# Substitutions in a minibinder against a DUF2093 domain-containing protein

A loop tryptophan, the only one in the target sequence, marks the binding site on this DUF2093 domain-containing protein from Hyphomicrobiales. The site also takes in a short helix and a proline-containing loop near the C terminus. The binder is a helical minibinder of 73 residues. All structures, and all effects on binding inferred from them, are computed rather than measured.

Target sequence: MMNRFEGSSSREAKIRYLDGDFQVVLAGSHVICAVTGKPVPVDELRYWSVARQEAYVDAAASLEADRRAGVLPGQQP

Starting binder: SIEATVEKLVKSHDDPSDVKAFMKLVRKGFPGYSDKFFERTEELVRAHGKGRIKSKDMFVEAVAATMLTLAAQ

Computed backbone of the complex, before any changes:
């Protein structure tokens, strides 16, 4: 019965991604990796796209997002 | 392994902020790859790591992931 309503619940954060930083818009424990669908704890969040406002679980997911978008330099069919 | 080699090269240097300087070191550790390969690696790391690489271990992860992806074509 000692449930605190002060944001201790496991809920998705809302984050505005910037160059070199990010701003927490709505407090939460995690965001969702746009490539893998896996949760990324906010305190482990290191990879994101400013242009797409997406987060990624690791460097490989971040790169895969760029590959899917066709924006990798030197990419050829 | 690519990750182990990159980590060793970066471990010997304490300045994680200059991607270009670190890529010169990485290039020396992988002499079998072309100039274009390393130019593409650096460009990709800068493109998707822009504003988010804050530490040496993040740089190692980004470089290793990029090189593995390009080499595994």
């Amino acid at each position: 019965m000692m449930n605190r309503f002060e944001g201790s619940s496991s809920r998705e954060a809302k984050i505005r991604y910037l160059d070199g930083d990010f701003q927490v818009v709505l407090a939460g424990s995690h965001v969702i990796c746009a490539v893998t669908g896996k949760p990324v704890p906010v305190d482990e969040l290191r990879y994101w796209s400013v242009a797409r406002q997406e987060a990624y679980v690791d460097a490989a997911a971040s790169l895969e997002a760029d590959r899917r978008a066709g924006v990798l330099p030197g990419q050829q069919p | 392994s690519i990750e182990a080699t990159v980590e060793k090269l970066v471990k010997s240097h304490d300045d994680p902020s200059d991607v270009k300087a670190f890529m010169k070191l990485v290039r020396k550790g992988f002499p079998g790859y072309s100039d274009k390969f390393f130019e593409r690696t650096e460009e990709l790391v800068r493109a998707h790591g822009k504003g988010r690489i804050k530490s040496k271990d993040m740089f190692v992860e980004a470089v290793a992931a990029t090189m593995l992806t390009l080499a595994a074509q």

In the starting model, binder helix 3 lies against target Leu63 and the loop from Leu72 to Gly74. Binder helix 4 meets target Arg46, Tyr47, Ala59 and Ala60. Each round modifies the working design, meaning the best design so far, and is compared with it.

Round 1. R40V with K54A is expected to weaken binding. Binder Arg40 in helix 3 rests on target Gly74, while loop residue Lys54 only grazes target Gly20. Both substitutions remove a long, positively charged side chain, but the variant cannot be placed reliably, so the cause is unclear. The starting design stays.

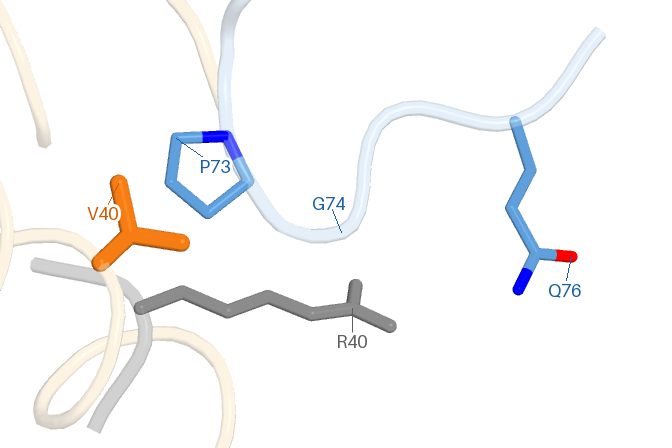
R40V overlaid on the earlier pose near target Pro73, Gly74 and Gln76, with the old side chain gray, the new one orange and target residues blue. Only one of the repeated predictions is pictured each time, with dashes for its possible hydrogen bonds; a bond that most other predictions lack is treated as absent in the text.

Round 2. One would expect the H48R/D57T variant to bind more weakly than the working design. Binder His48 in helix 3 touches target Leu63, and Asp57 in helix 4 forms a salt bridge with target Arg46. Threonine cannot keep that charge pair, and arginine may fit poorly, though the new contacts are uncertain. Neither is kept.

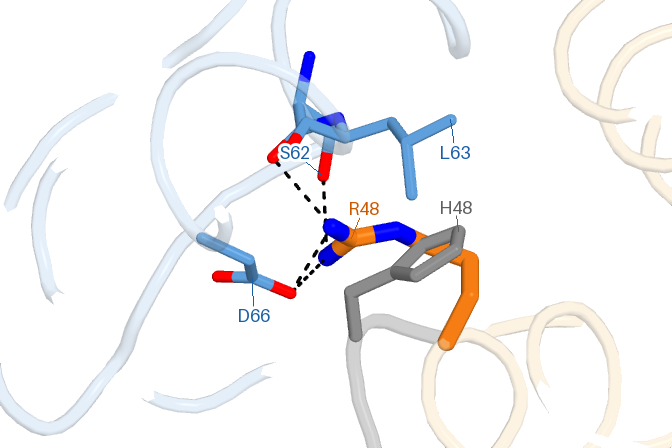
H48R beside target Ser62, Leu63 and Asp66.

Round 3. L44P with A65S, both at the interface, is predicted to disfavor binding. Binder Leu44 sits against target Leu72 and Pro73, and binder Ala65 against target Ala59 and Ala60. No dependable pose emerges, and the pair is dropped. Proline may distort helix 3, and serine would put a hydroxyl into a nonpolar contact.

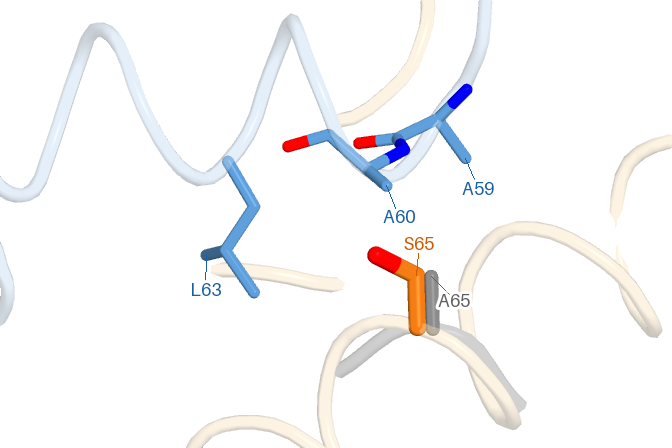
A65S overlaid on the earlier pose near target Ala59, Ala60 and Leu63.

Round 4. R52M with E61Q is expected to weaken binding. Binder loop residue Arg52 hydrogen-bonds to target Ser62, while Glu61 in helix 4 pairs with target Arg46 and hydrogen-bonds to Tyr47. Removing both charges plausibly costs polar contacts, but the variant's placement is unresolved. The working design is unchanged.

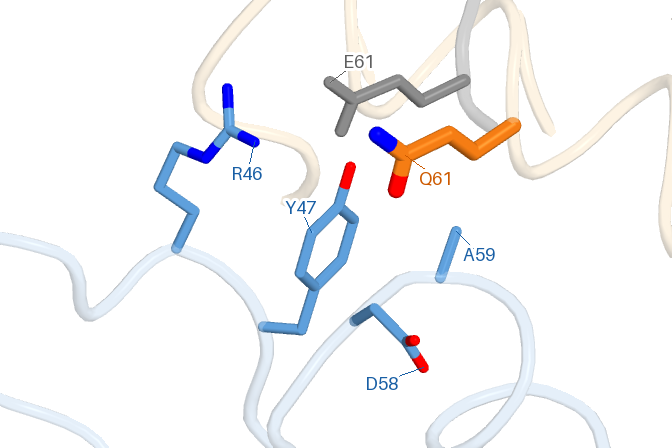
E61Q overlaid on the earlier pose near target Arg46, Tyr47, Asp58 and Ala59.

Round 5. One would expect the A62L variant to bind far more tightly. This helix 4 position only brushes target Ala59, both before and after. Elsewhere, binder His48 gains contact with target Asp66, and binder Asp57 loses its salt bridge to target Arg46. These contacts do not explain so large a gain, although leucine may help seat the helix. A62L is carried forward.

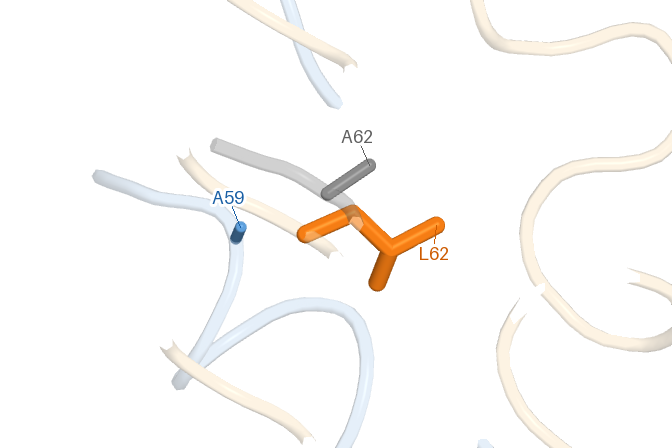
A62L beside target Ala59.

Round 6. R40D with E43M, in helix 3, is predicted to favor binding. Binder Arg40 hydrogen-bonds to the backbone of target Pro73, whereas Asp40 packs against that residue. Met43 keeps the Pro73 contact of Glu43 and may suit the nonpolar ring better. The pose shifts: binder Leu44 reaches target Leu63, and binder Arg52 trades a salt bridge with target Asp66 for contacts with Gly20 and the Arg46 backbone, leaving the like charge of the target's own Arg52. Both substitutions are kept, with their separate effects unknown.

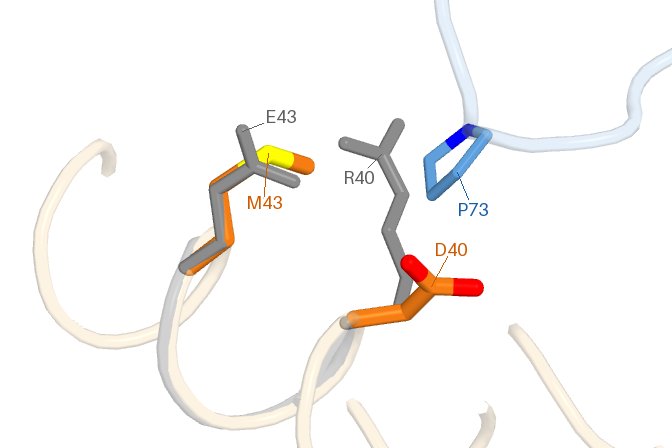
R40D and E43M near target Pro73, with the old binder overlaid on the new pose.

Round 7. K50H is expected to leave binding about as it is. In the binder loop, Lys50 skims target Asp19, Gly20 and Trp48, while His50 lies against Trp48 and hydrogen-bonds to its backbone. Binder Arg52 meanwhile moves its hydrogen bond from the backbone of target Arg46 to that of Gly20. The added contacts bring no clear benefit, and Lys50 stays.

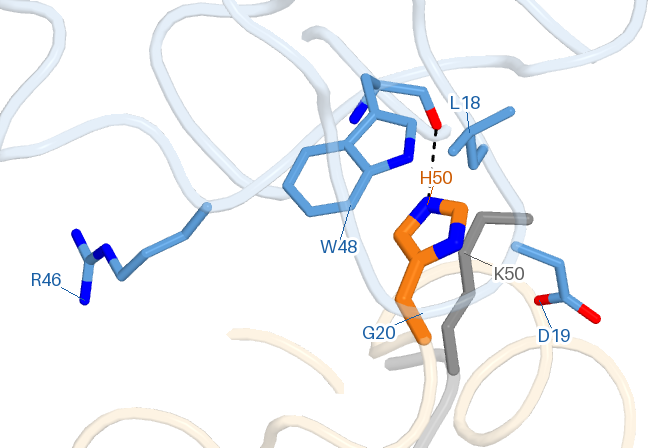
K50H among target Asp19, Gly20, Arg46 and Trp48.

Round 8. One would expect the L44F/E61N variant to bind far more weakly. Binder Leu44 fits among target Leu63, Leu72 and Pro73, and binder Glu61 engages target Arg46, Tyr47 and the Ala59 backbone. Phenylalanine may be too bulky and asparagine too short, but there is no trustworthy pose to check either idea. Both are discarded.

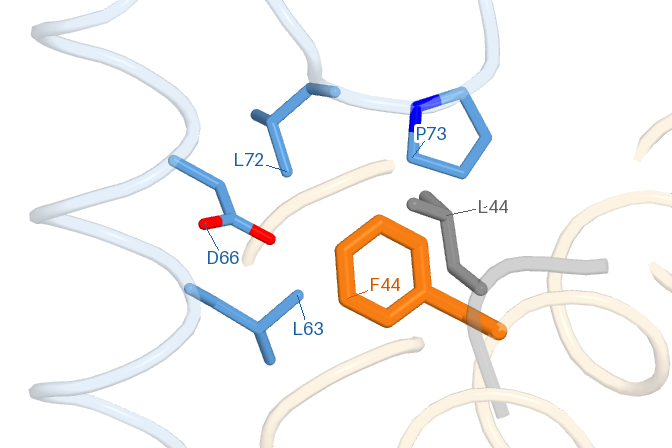
L44F among target Leu63, Asp66, Leu72 and Pro73.

Round 9. K50H with F59L favors binding in the model. Binder His50 again replaces a glancing contact with packing and a backbone hydrogen bond at target Trp48, while binder Arg52 loses its packing on target Gly20 and its bond to Arg46. Position 59 in binder helix 4 has no lasting target contact with either side chain. Since K50H alone is neutral, F59L appears to help indirectly, perhaps through the binder's own packing and perhaps only alongside His50. Both join the working design.

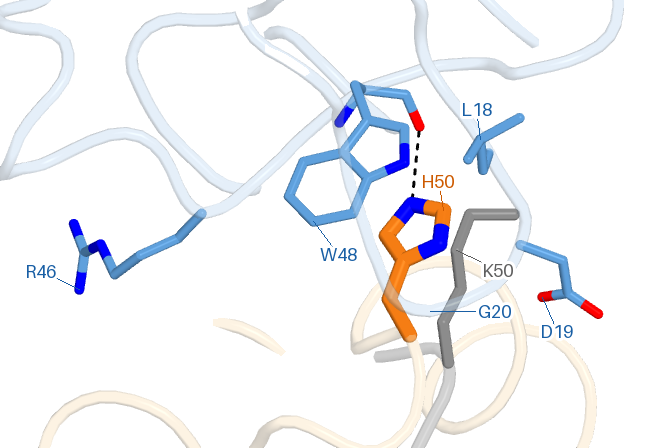
K50H with target Leu18, Asp19, Gly20, Arg46 and Trp48.

Round 10. R52L with E61D is expected to weaken binding greatly. Binder Arg52 bonds to the backbone of target Gly20, pairs with Asp21 and rests on Trp48. Binder Glu61 hydrogen-bonds to target Tyr47 and the Ala59 backbone. A leucine side chain cannot hydrogen-bond, and aspartate keeps the charge but may lack the reach. The variant has no reliable placement and is set aside.

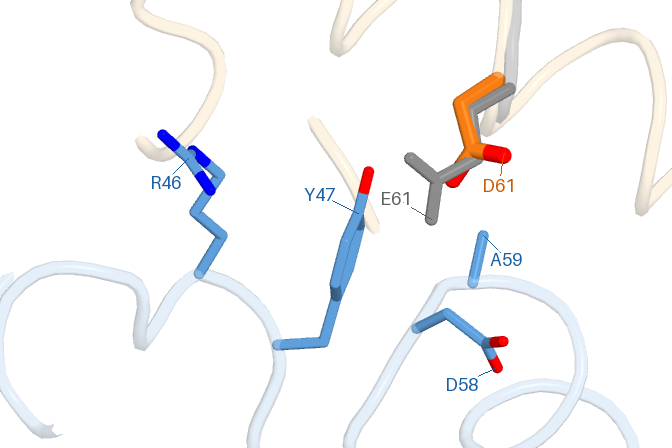
E61D near target Arg46, Tyr47, Asp58 and Ala59.

Round 11. One would expect the M58E variant to bind about as tightly as the working design. Binder Met58 in helix 4 lies against target Arg46 and Tyr47. Glu58 adds a salt bridge to Arg46 but gives up Tyr47, apparently an even trade. Met58 is retained.

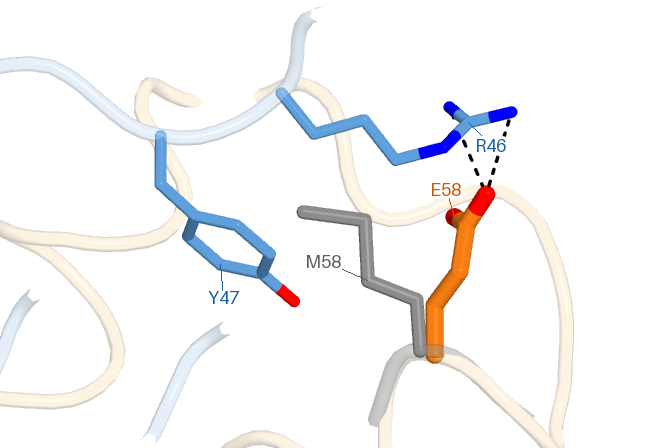
M58E beside target Arg46 and Tyr47.

Round 12. G29A with V60A has a neutral predicted influence on binding. These positions, in binder helices 2 and 4, make no consistent target contact before or after, which fits the result. Neither substitution is adopted.

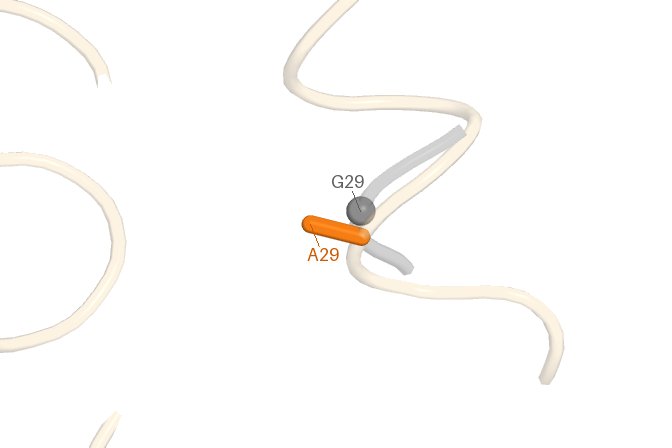
G29A, with no target residue near enough to draw.

Round 13. L44M with L70K is expected to weaken binding. Binder Met44 keeps leucine's contact with target Pro73 but loses Leu63, and binder Lys70 replaces packing on Pro73 with a hydrogen bond to its backbone. Binder Ala65 also loses target Ala60, and binder Thr69 loses target Leu63 and Leu72. The lost nonpolar packing probably outweighs the new bond, and both leucines stay.

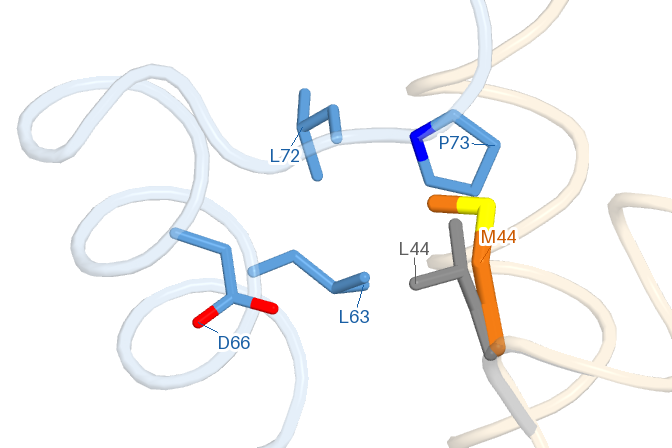
L44M among target Leu63, Asp66, Leu72 and Pro73.

Round 14. One would expect the H48E/L62V variant to bind more weakly. Binder His48 hydrogen-bonds to target Ser62 and Asp66. Glu48 keeps the Ser62 bond but brings a negative charge near Asp66, a likely repulsion. Binder Val62 keeps the contacts that Leu62 now makes with target Tyr47 and Ala59, while binder Leu44 and Ala65 lose target Leu63 and Ala60, respectively. Either substitution could contribute, and neither is kept.

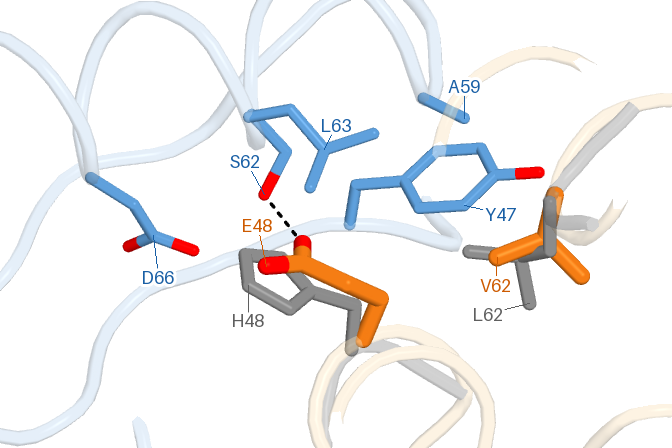
H48E and L62V with target Tyr47, Ala59, Ser62, Leu63 and Asp66.

Round 15. R52N, in the binder's contact loop, is predicted to be neutral for binding. Asparagine keeps the hydrogen bond to the backbone of target Gly20 but loses the Asp21 salt bridge and the Trp48 packing, suggesting that those two contacts are dispensable here. The working design keeps Arg52.

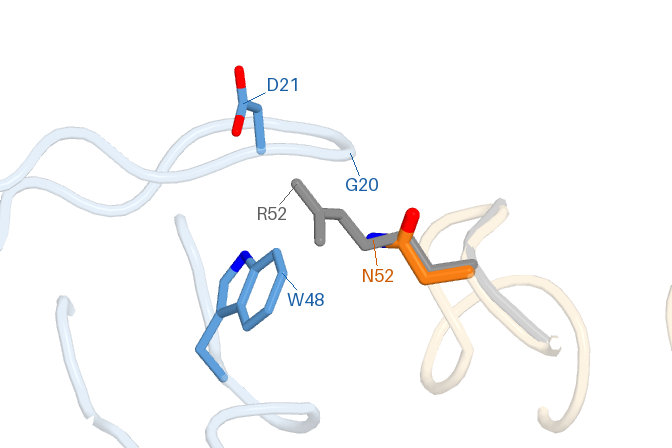
R52N near target Gly20, Asp21 and Trp48.

Round 16. D40T with H50Q is expected to weaken binding sharply. Binder Asp40 touches target Pro73, and binder His50 engages target Trp48. Losing the histidine ring may matter, but earlier designs manage with lysine there, and the variant's uncertain pose leaves the large drop unexplained. The pair is rejected.

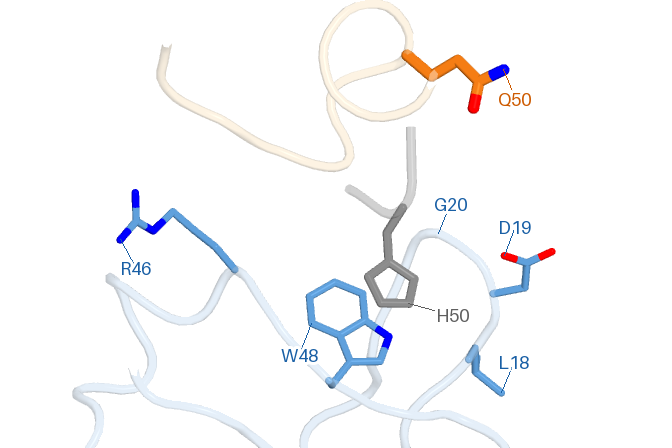
H50Q overlaid on the earlier pose near target Asp19, Gly20, Arg46 and Trp48.

Round 17. One would expect the K11E variant to bind about as tightly as the working design. Neither side chain at this helix 1 position holds a target contact, so the charge reversal probably goes unfelt at the interface. Lys11 stays.

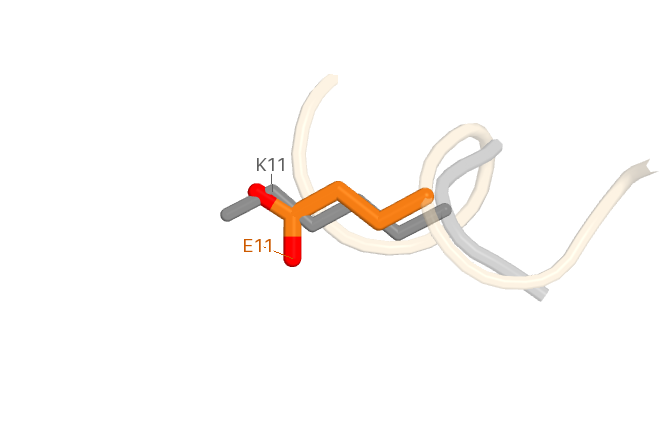
K11E, with no target residue near enough to draw.

The best design overall comes from round 9 and carries R40D, E43M, K50H, F59L and A62L. Its interface is modelled with confidence, and it is predicted to bind far better than the start.

Final binder: SIEATVEKLVKSHDDPSDVKAFMKLVRKGFPGYSDKFFEDTEMLVRAHGHGRIKSKDMLVELVAATMLTLAAQ

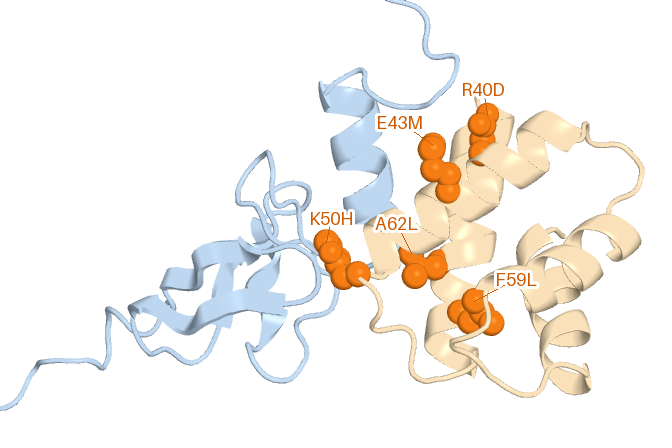
The final complex, with the target pale blue, the binder pale orange and side chains that differ from the start as orange spheres.

The predictions favor a binder that covers the target's helix and C-terminal loop with mostly nonpolar side chains. Binder Leu44 spans target Leu63 and Pro73, supported by binder Met43, Thr69 and Leu70, with Asp40 also against the proline. Binder Leu62 and the small Ala65 together cover target Tyr47, Ala59 and Ala60. Leucine at 62 is the clearest single gain, and leucine at binder position 59 seems to help without a steady target contact.

Among polar contacts, the models favor histidine at binder position 48 for target Ser62 and Asp66, histidine at 50 for target Trp48, and glutamate at 61 for target Tyr47 and the Ala59 backbone. Binder position 52 accepts arginine or asparagine as a hydrogen-bond donor to target Gly20, and position 58 accepts methionine or glutamate. Salt bridges from these two positions add little predicted affinity. The predictions caution against replacing binder Leu44 or Glu61, placing an acid beside target Asp66, and trading nonpolar packing for polar groups, although each of these cautions rests on paired substitutions.